Q: Which surface of the target does this antibody Fv cover?

A: A helical face and adjoining loops of a DUF2489 domain-containing protein from Sphingomonadaceae. Every structure here, and every gain, loss or tie in binding, is computed rather than measured.

Q: Here is the target: MSLNAIDIEQARERISVMANAMLSGDCSYIEGVRTICGLFQRARVDRFAEPFITFVAIDSETDAVPVSKVREQWHSDAKVKFETEWNEAESYAKLVGEPACRAAIAWVRQHPTYGS

And the starting design: VH: QVQLTESGPGLVAPSQSLSITCTVSGFLHKYDYDHWVRQPPGKGLEWLVVIDNDADERYNSALKSRLSISKDNSKSQVFLKMNSLQTDDTAMYYCARGVFMDYWGQGTTLTVSS VL: DIELTQSPATLSVTPGDSVSLSCRASQSVDNHLHWYQQKSHESPRLLIKYAFPLESGIPSRFSGSGSGTDFTLSINSVETEDFGMYFCQQIRVTPITFGGGTKLEIK

Here is the predicted structure of the unmutated complex.
């Protein structure tokens, strides 16, 4: 197995692991999608096709929502507004992303690498 | 507020090449898609090509041999080139941004006529 | 390629009528079907993503339904501002494709 094939396989496995964490509730959909989208190039997946285009869509729709470490420095009024926006964005991300996670896990199992 | 503006040559002779620029102002996402779509007079919409922020591209396979897309993120510009123009390439040409093409420009008319 | 077939090609109605526009996909697109409105001399305007969620600012008289291959856009009590062309779109796979459109016109 070439070094390129190893890198691709590891990136694809990380996508599957993250998708499973999102399904189980161990990771939010907003943050999980951001992680998965960051793996697309290394994993050599087609981000213009399902299920990966769905992760791109979620990431784009939820891009404005700050992640947890940024919000810890906010005033209490800003935290209340952020909680509402985050909950709404997370609900959308889960609604659209749950089937995409299942499809991504299946896709990774069905597409072993051959050095690419 | 995201705004897109197309600029192009207007009138081109057959067999010539088209070059159109889309200037995008406002919001930029790491994973946003930029599309080109055309609409012949009185007809439906035909998707041509998409490019993402990493300059990966996907083409309408029927037109791929004649199309190229590129972008300059520093100028917030997206470029379409189409070779070997014929009269049936006459259309309104739009750029659009977003996975779902949430934002559209006003379009620029191309007429291919001798 | 996924073909989207819209019917009818034209609907002629009086303001106040309720209408349904059909879009049929040549293969399943799950709920990944989107609807656009295009008024005369304007660029398309996104109405619906994923078959039924409304975009912000879209009147509640618009609704979407369907999944798989058969989708419907409904307009309850058409208003004069609703006349124009309506297109469905899929993005499940490239090439991205649009339906041929339904023209909603005043009778």
């Amino acid at each position: 197995m070439s070094l390129n094939a190893i890198d691709i396989e590891q990136a694809r496995e990380r996508i599957s692991v993250m998708a499973n964490a999102m399904l189980s509730g161990d990771c939010s959909y907003i943050e999980g999608v951001r992680t998965i989208c960051g793996l697309f190039q290394r994993a050599r997946v087609d981000r213009f096709a399902e299920p990966f285009i769905t992760f791109v869509a979620i990431d784009s729709e939820t891009d404005a929502v700050p992640v947890s470490k940024v919000r810890e420095q906010w005033h209490s009024d800003a935290k209340v507004k952020f909680e509402t926006e985050w909950n709404e964005a997370e609900s959308y991300a889960k609604l659209v992303g749950e089937p995409a996670c299942r499809a991504a896990i299946a896709w990774v199992r069905q597409h072993p690498t051959y050095g690419s | 507020q995201v705004q897109l503006t197309e600029s192009g040559p207007g009138l081109v002779a057959p067999s010539q090449s088209l070059s159109i620029t889309c200037t995008v102002s406002g919001f930029l996402h790491k994973y946003d898609y930029d599309h080109w779509v055309r609409q012949p007079p009185g007809k439906g919409l035909e998707w041509l090509v998409v490019i993402d922020n990493d300059a990966d591209e996907r083409y309408n396979s029927a037109l791929k041999s004649r199309l190229s897309i590129s972008k300059d993120n520093s100028k917030s510009q997206v470029f379409l080139k189409m070779n070997s123009l014929q009269t049936d390439d006459t259309a309104m040409y739009y750029c659009a941004r977003g996975v779902f093409m949430d934002y559209w420009g006003q379009g620029t008319t191309l007429t291919v006529s001798s | 390629d996924i073909e989207l077939t819209q019917s009818p090609a034209t609907l002629s109605v009086t303001p106040g009528d309720s209408v349904s526009l059909s879009c049929r996909a040549s293969q399943s697109v799950d709920n990944h079907l989107h609807w656009y409105q295009q008024k005369s001399h304007e660029s398309p305007r996104l109405l619906i993503k994923y078959a039924f969620p409304l975009e912000s600012g879209i009147p509640s008289r618009f609704s979407g339904s369907g999944s798989g291959t058969d989708f419907t856009l409904s307009i309850n009590s058409v208003e004069t501002e609703d006349f124009g062309m309506y297109f469905c779109q899929q993005i499940r796979v490239t090439p991205i494709t649009f339906g041929g459109g339904t023209k909603l016109e005043i009778k």

Numbering each chain sequentially, what meets what?

A: Heavy-chain CDR-H2 meets the target loop carrying D46, R47 and F48, while CDR-H1 and CDR-H3 cover target I53, V56 and A57. The light chain reaches target E50, E61 and V96.

Q: Heavy-chain D52R: keep or toss, binding-wise?

A: Either, as predicted binding is unaffected. This CDR-H2 position trades its salt bridge with target R47 for a like-charge pairing. The arginine does rest against target R47 and F48, which may compensate. The start remains the running best.

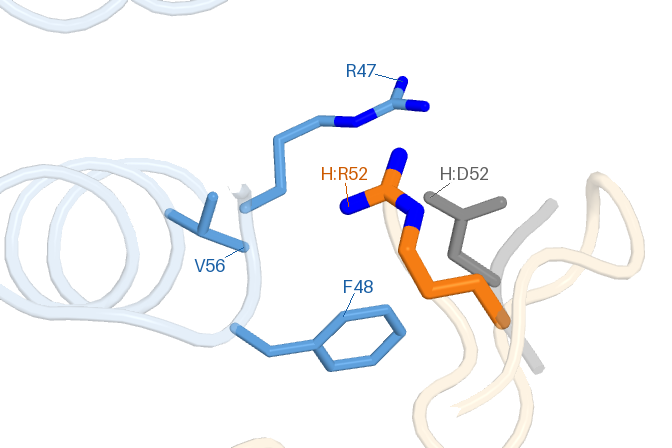
Heavy-chain D52R beside target R47, F48 and V56, with the old side chain gray, the new one orange and target residues blue. These views use one predicted model apiece and draw its polar contacts as dashes; the description keeps to bonds found in a majority of the models.

Q: What's the verdict on heavy-chain D32E and V50M with light-chain R92K?

A: Unfavourable, with weaker predicted binding. Originally, heavy-chain D32 grazes target S60, heavy-chain V50 sits against target F48, and light-chain R92 lies along target E50. The candidate cannot be placed reliably, so the cause is unclear.

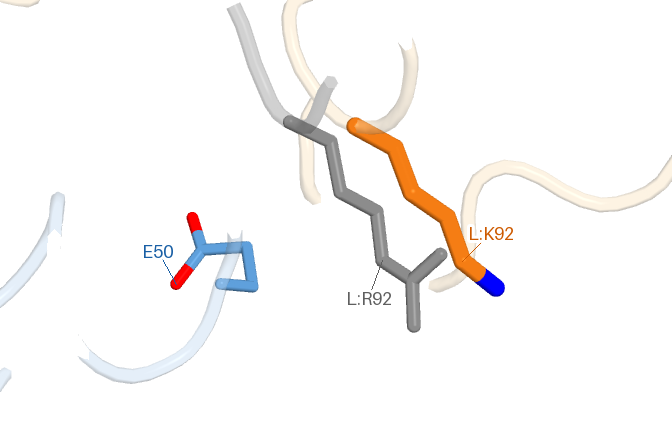
Light-chain R92K beside target E50.

Q: Suppose someone swaps in heavy-chain D32P, Y33L and V50G. Is that an upgrade?

A: No, a large predicted downgrade, with no dependable model of the complex. Heavy-chain Y33, in CDR-H1, normally hydrogen-bonds to the target R47 backbone and covers target F48, I53 and V56. Shrinking it and heavy-chain V50 may leave a hollow, and proline may distort the loop.

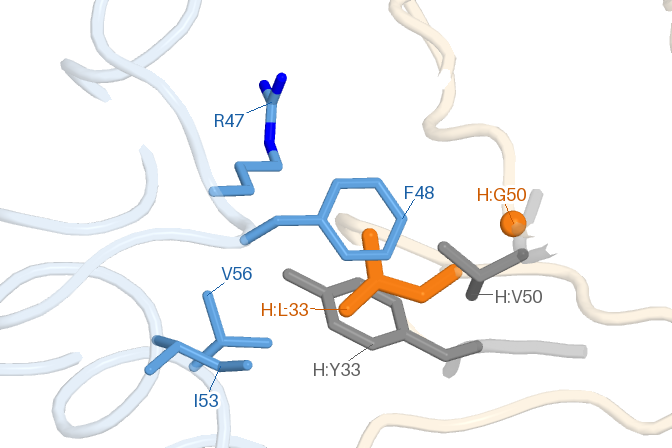
Heavy-chain Y33L and V50G with target R47, F48, I53 and V56.

Q: Would heavy-chain Y33S and F100R with light-chain Y50H hurt the binder's grip?

A: Yes, modelled binding weakens greatly, and the binding arrangement becomes uncertain. Besides heavy-chain Y33, this replaces heavy-chain F100 against target A57 and light-chain Y50 against target V96. More polar side chains plausibly suit those nonpolar partners poorly.

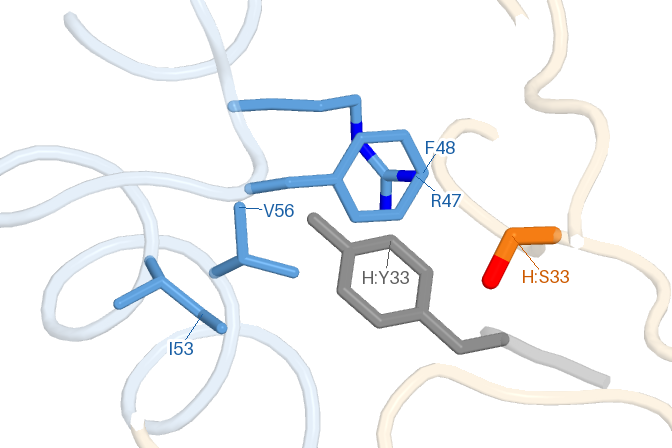
Heavy-chain Y33S with target R47, F48, I53 and V56.

Q: Heavy-chain D54N: keep or toss?

A: Either, since computed binding barely moves. CDR-H2 loses a salt bridge to target R47, and the asparagine only brushes target Q41 and R47, suggesting that this bridge is dispensable. The start is still the running best.

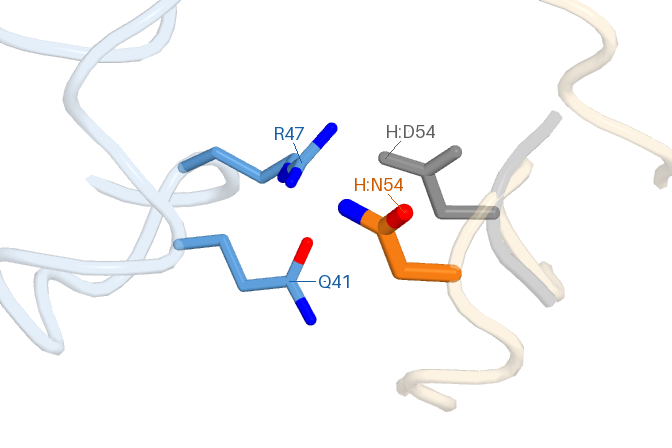
Heavy-chain D54N near target Q41 and R47.

Q: What's the verdict on light-chain T94I?

A: Neutral for predicted binding, so it is left out. This CDR-L3 position goes from no stable contact to skimming target F48, probably too little burial to matter.

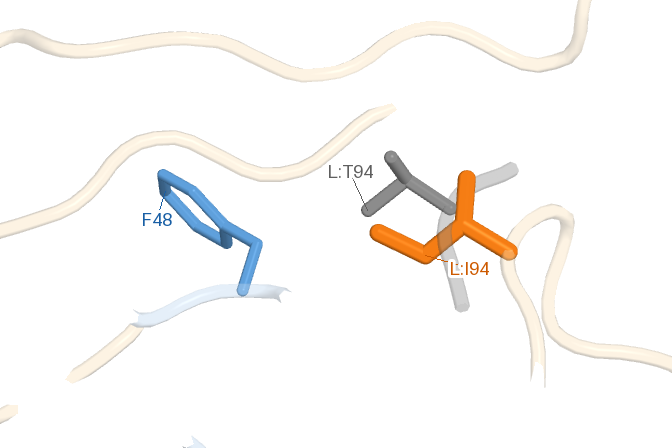
Light-chain T94I near target F48.

Q: Would heavy-chain R58L with light-chain I91A and R92K be an upgrade?

A: No, a steep predicted downgrade. Heavy-chain R58 pairs with target D46 and leans on target F48, and leucine cannot form that salt bridge. Light-chain I91 starts out grazing target F48 and I53, with light-chain R92 against target E50. Without a trustworthy new structure, blame stays unassigned.

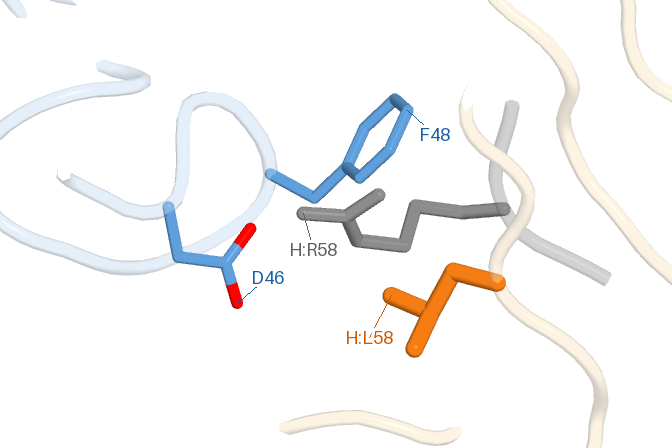
Heavy-chain R58L with target D46 and F48.

Q: Would heavy-chain Y33W with light-chain H32N and F52S hurt the grip?

A: No, predicted binding improves, and all three mutations enter the running best. Tryptophan gives up tyrosine's hydrogen bond to the target R47 backbone but spreads across target R47, F48, I53 and V56. Light-chain N32 retains a hydrogen bond to target E50, while light-chain position 52 has no lasting contact either way. The broader ring may suit this nonpolar patch, though its contribution is not isolated.

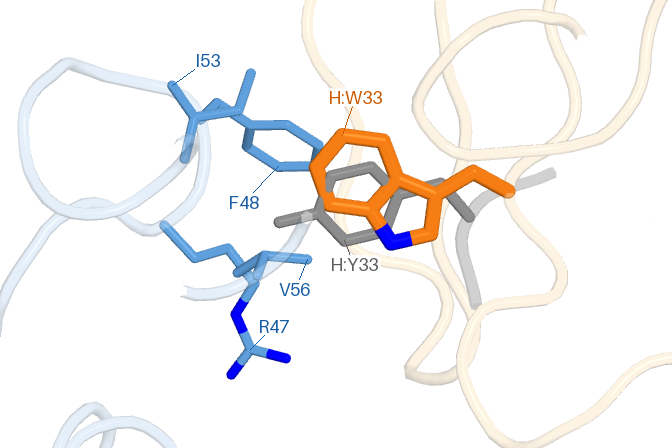
Heavy-chain Y33W with target R47, F48, I53 and V56.

Q: Light-chain N32V, I91L and R92E: keep or toss?

A: Toss; computed binding worsens. Leucine makes fuller contact with target I53, but valine loses the hydrogen bond to target E50, and glutamate puts a negative charge beside that same acid. Those costs probably outweigh the packing.

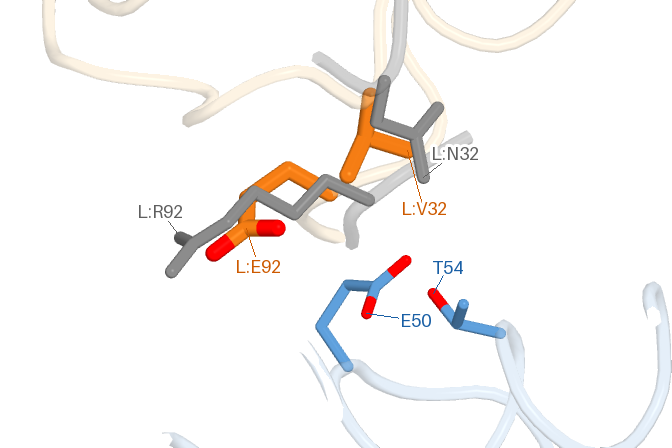
Light-chain R92E and N32V with target E50 and T54.

Q: What's the verdict on heavy-chain K30Y, Y31L and R58L?

A: Very unfavourable, with much weaker predicted binding and no reliable placement. In the running best, heavy-chain K30 forms salt bridges with target D59 and D63, heavy-chain Y31 hydrogen-bonds to target D59, and heavy-chain R58 pairs with target D46. Stripping these acids of their partners together is a likely explanation.

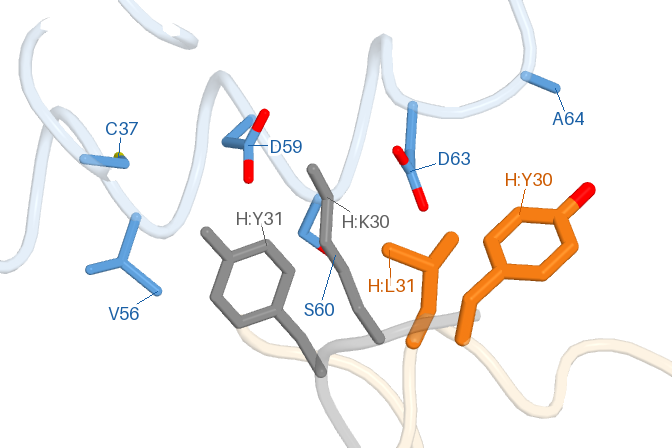
Heavy-chain Y31L and K30Y around target V56, D59, S60 and D63.

Q: Suppose someone swaps in light-chain I91Q. Is that an upgrade?

A: Yes, a predicted upgrade, and it joins the running best. Where isoleucine only grazes target I53, glutamine settles against it, and heavy-chain V99 and F100 gain contact there too. Its longer, unbranched side chain may help CDR-L3 and CDR-H3 close around that residue.

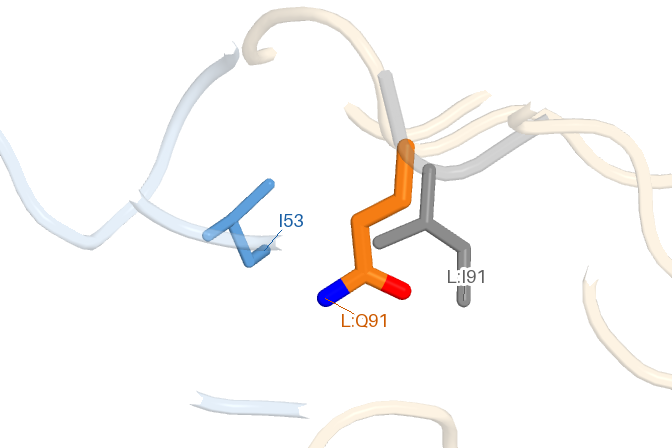
Light-chain I91Q beside target I53.

Q: Would heavy-chain E57S hurt the grip?

A: No, binding is expected to hold steady, and the running best stays as it is. Both side chains merely skim target F48, so this CDR-H2 position looks peripheral.

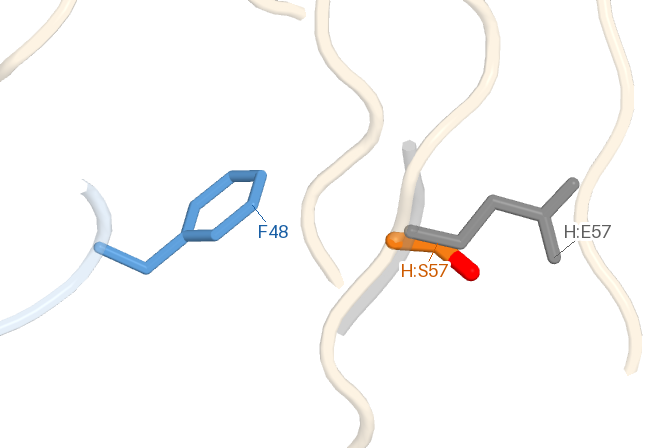
Heavy-chain E57S near target F48.

Q: Heavy-chain Y31F and D56W with light-chain Y50S: keep or toss?

A: Toss; predicted binding falls sharply. Phenylalanine loses the hydrogen bond to target D59 and contact with target V56, while tryptophan meets target F48 as aspartate already does. Light-chain Y50 hydrogen-bonds to target T54 and covers target A57 and V96, whereas serine scarcely reaches target Y92 and V96. Losses on both chains may add up.

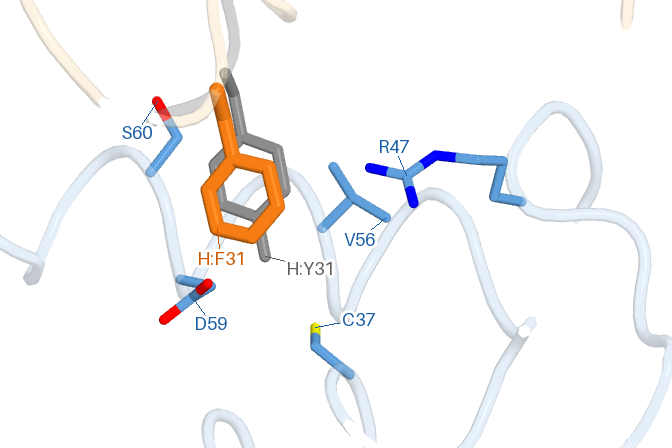
Heavy-chain Y31F around target V56, D59 and S60.

Q: What's the verdict on heavy-chain R58Y with light-chain S52L and R92Y?

A: Unfavourable, with far weaker modelled binding. Heavy-chain Y58 still touches target F48 but loses the salt bridge to target D46, and heavy-chain D52 and D56 slip off target F48. Light-chain Y92 loses the backbone hydrogen bond with target E50. The leucine's new contact with target L95 apparently cannot compensate.

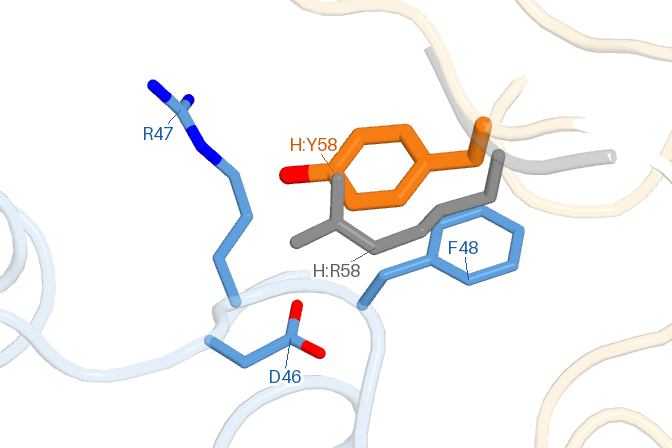
Heavy-chain R58Y with target D46, R47 and F48.

Q: Would heavy-chain Y31T with light-chain P53F and R92Y be an upgrade?

A: No, more of a wash in the predictions, so none is carried forward. Threonine gives up the hydrogen bond and packing around target D59. Phenylalanine adds target V96 to proline's contacts with target Y92 and L95, possibly offsetting that. Here light-chain Y92 preserves the backbone hydrogen bond with target E50.

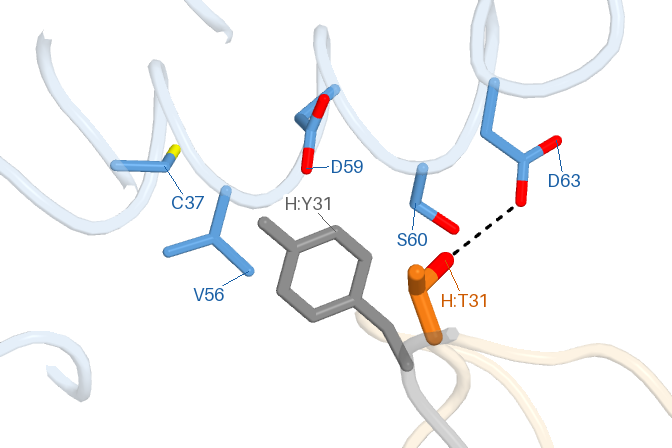
Heavy-chain Y31T around target V56, D59, S60 and D63.

Q: Which candidate is best overall?

A: The one with heavy-chain Y33W and light-chain H32N, F52S and I91Q. It has a confidently modelled interface and far better predicted binding than the start.

Its sequence is: VH: QVQLTESGPGLVAPSQSLSITCTVSGFLHKYDWDHWVRQPPGKGLEWLVVIDNDADERYNSALKSRLSISKDNSKSQVFLKMNSLQTDDTAMYYCARGVFMDYWGQGTTLTVSS VL: DIELTQSPATLSVTPGDSVSLSCRASQSVDNNLHWYQQKSHESPRLLIKYASPLESGIPSRFSGSGSGTDFTLSINSVETEDFGMYFCQQQRVTPITFGGGTKLEIK

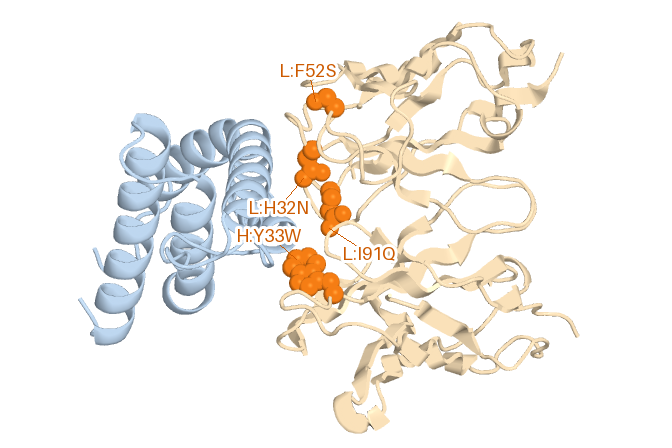
The whole final complex, with the target pale blue, the binder pale orange and side chains that differ from the start as orange spheres.

Q: So what does this target want from a binder?

A: The predictions favor close packing over target F48, I53 and V56, with a large aromatic at heavy-chain 33 and nonpolar heavy-chain V50, V99 and F100. Glutamine at light-chain 91 adds to this and is the only gain isolated to one mutation.

Around that core, they favor heavy-chain R58 opposite target D46, heavy-chain K30 and Y31 near target D59, a hydrogen-bonding side chain at light-chain 32 for target E50, and light-chain Y50 over target T54 and V96. Heavy-chain 52, 54 and 57 and light-chain 94 tolerate the mutations tried.

They argue against shrinking the central aromatics, removing the charge at heavy-chain 58, or placing an acid beside target E50, although each warning rests on combined mutations.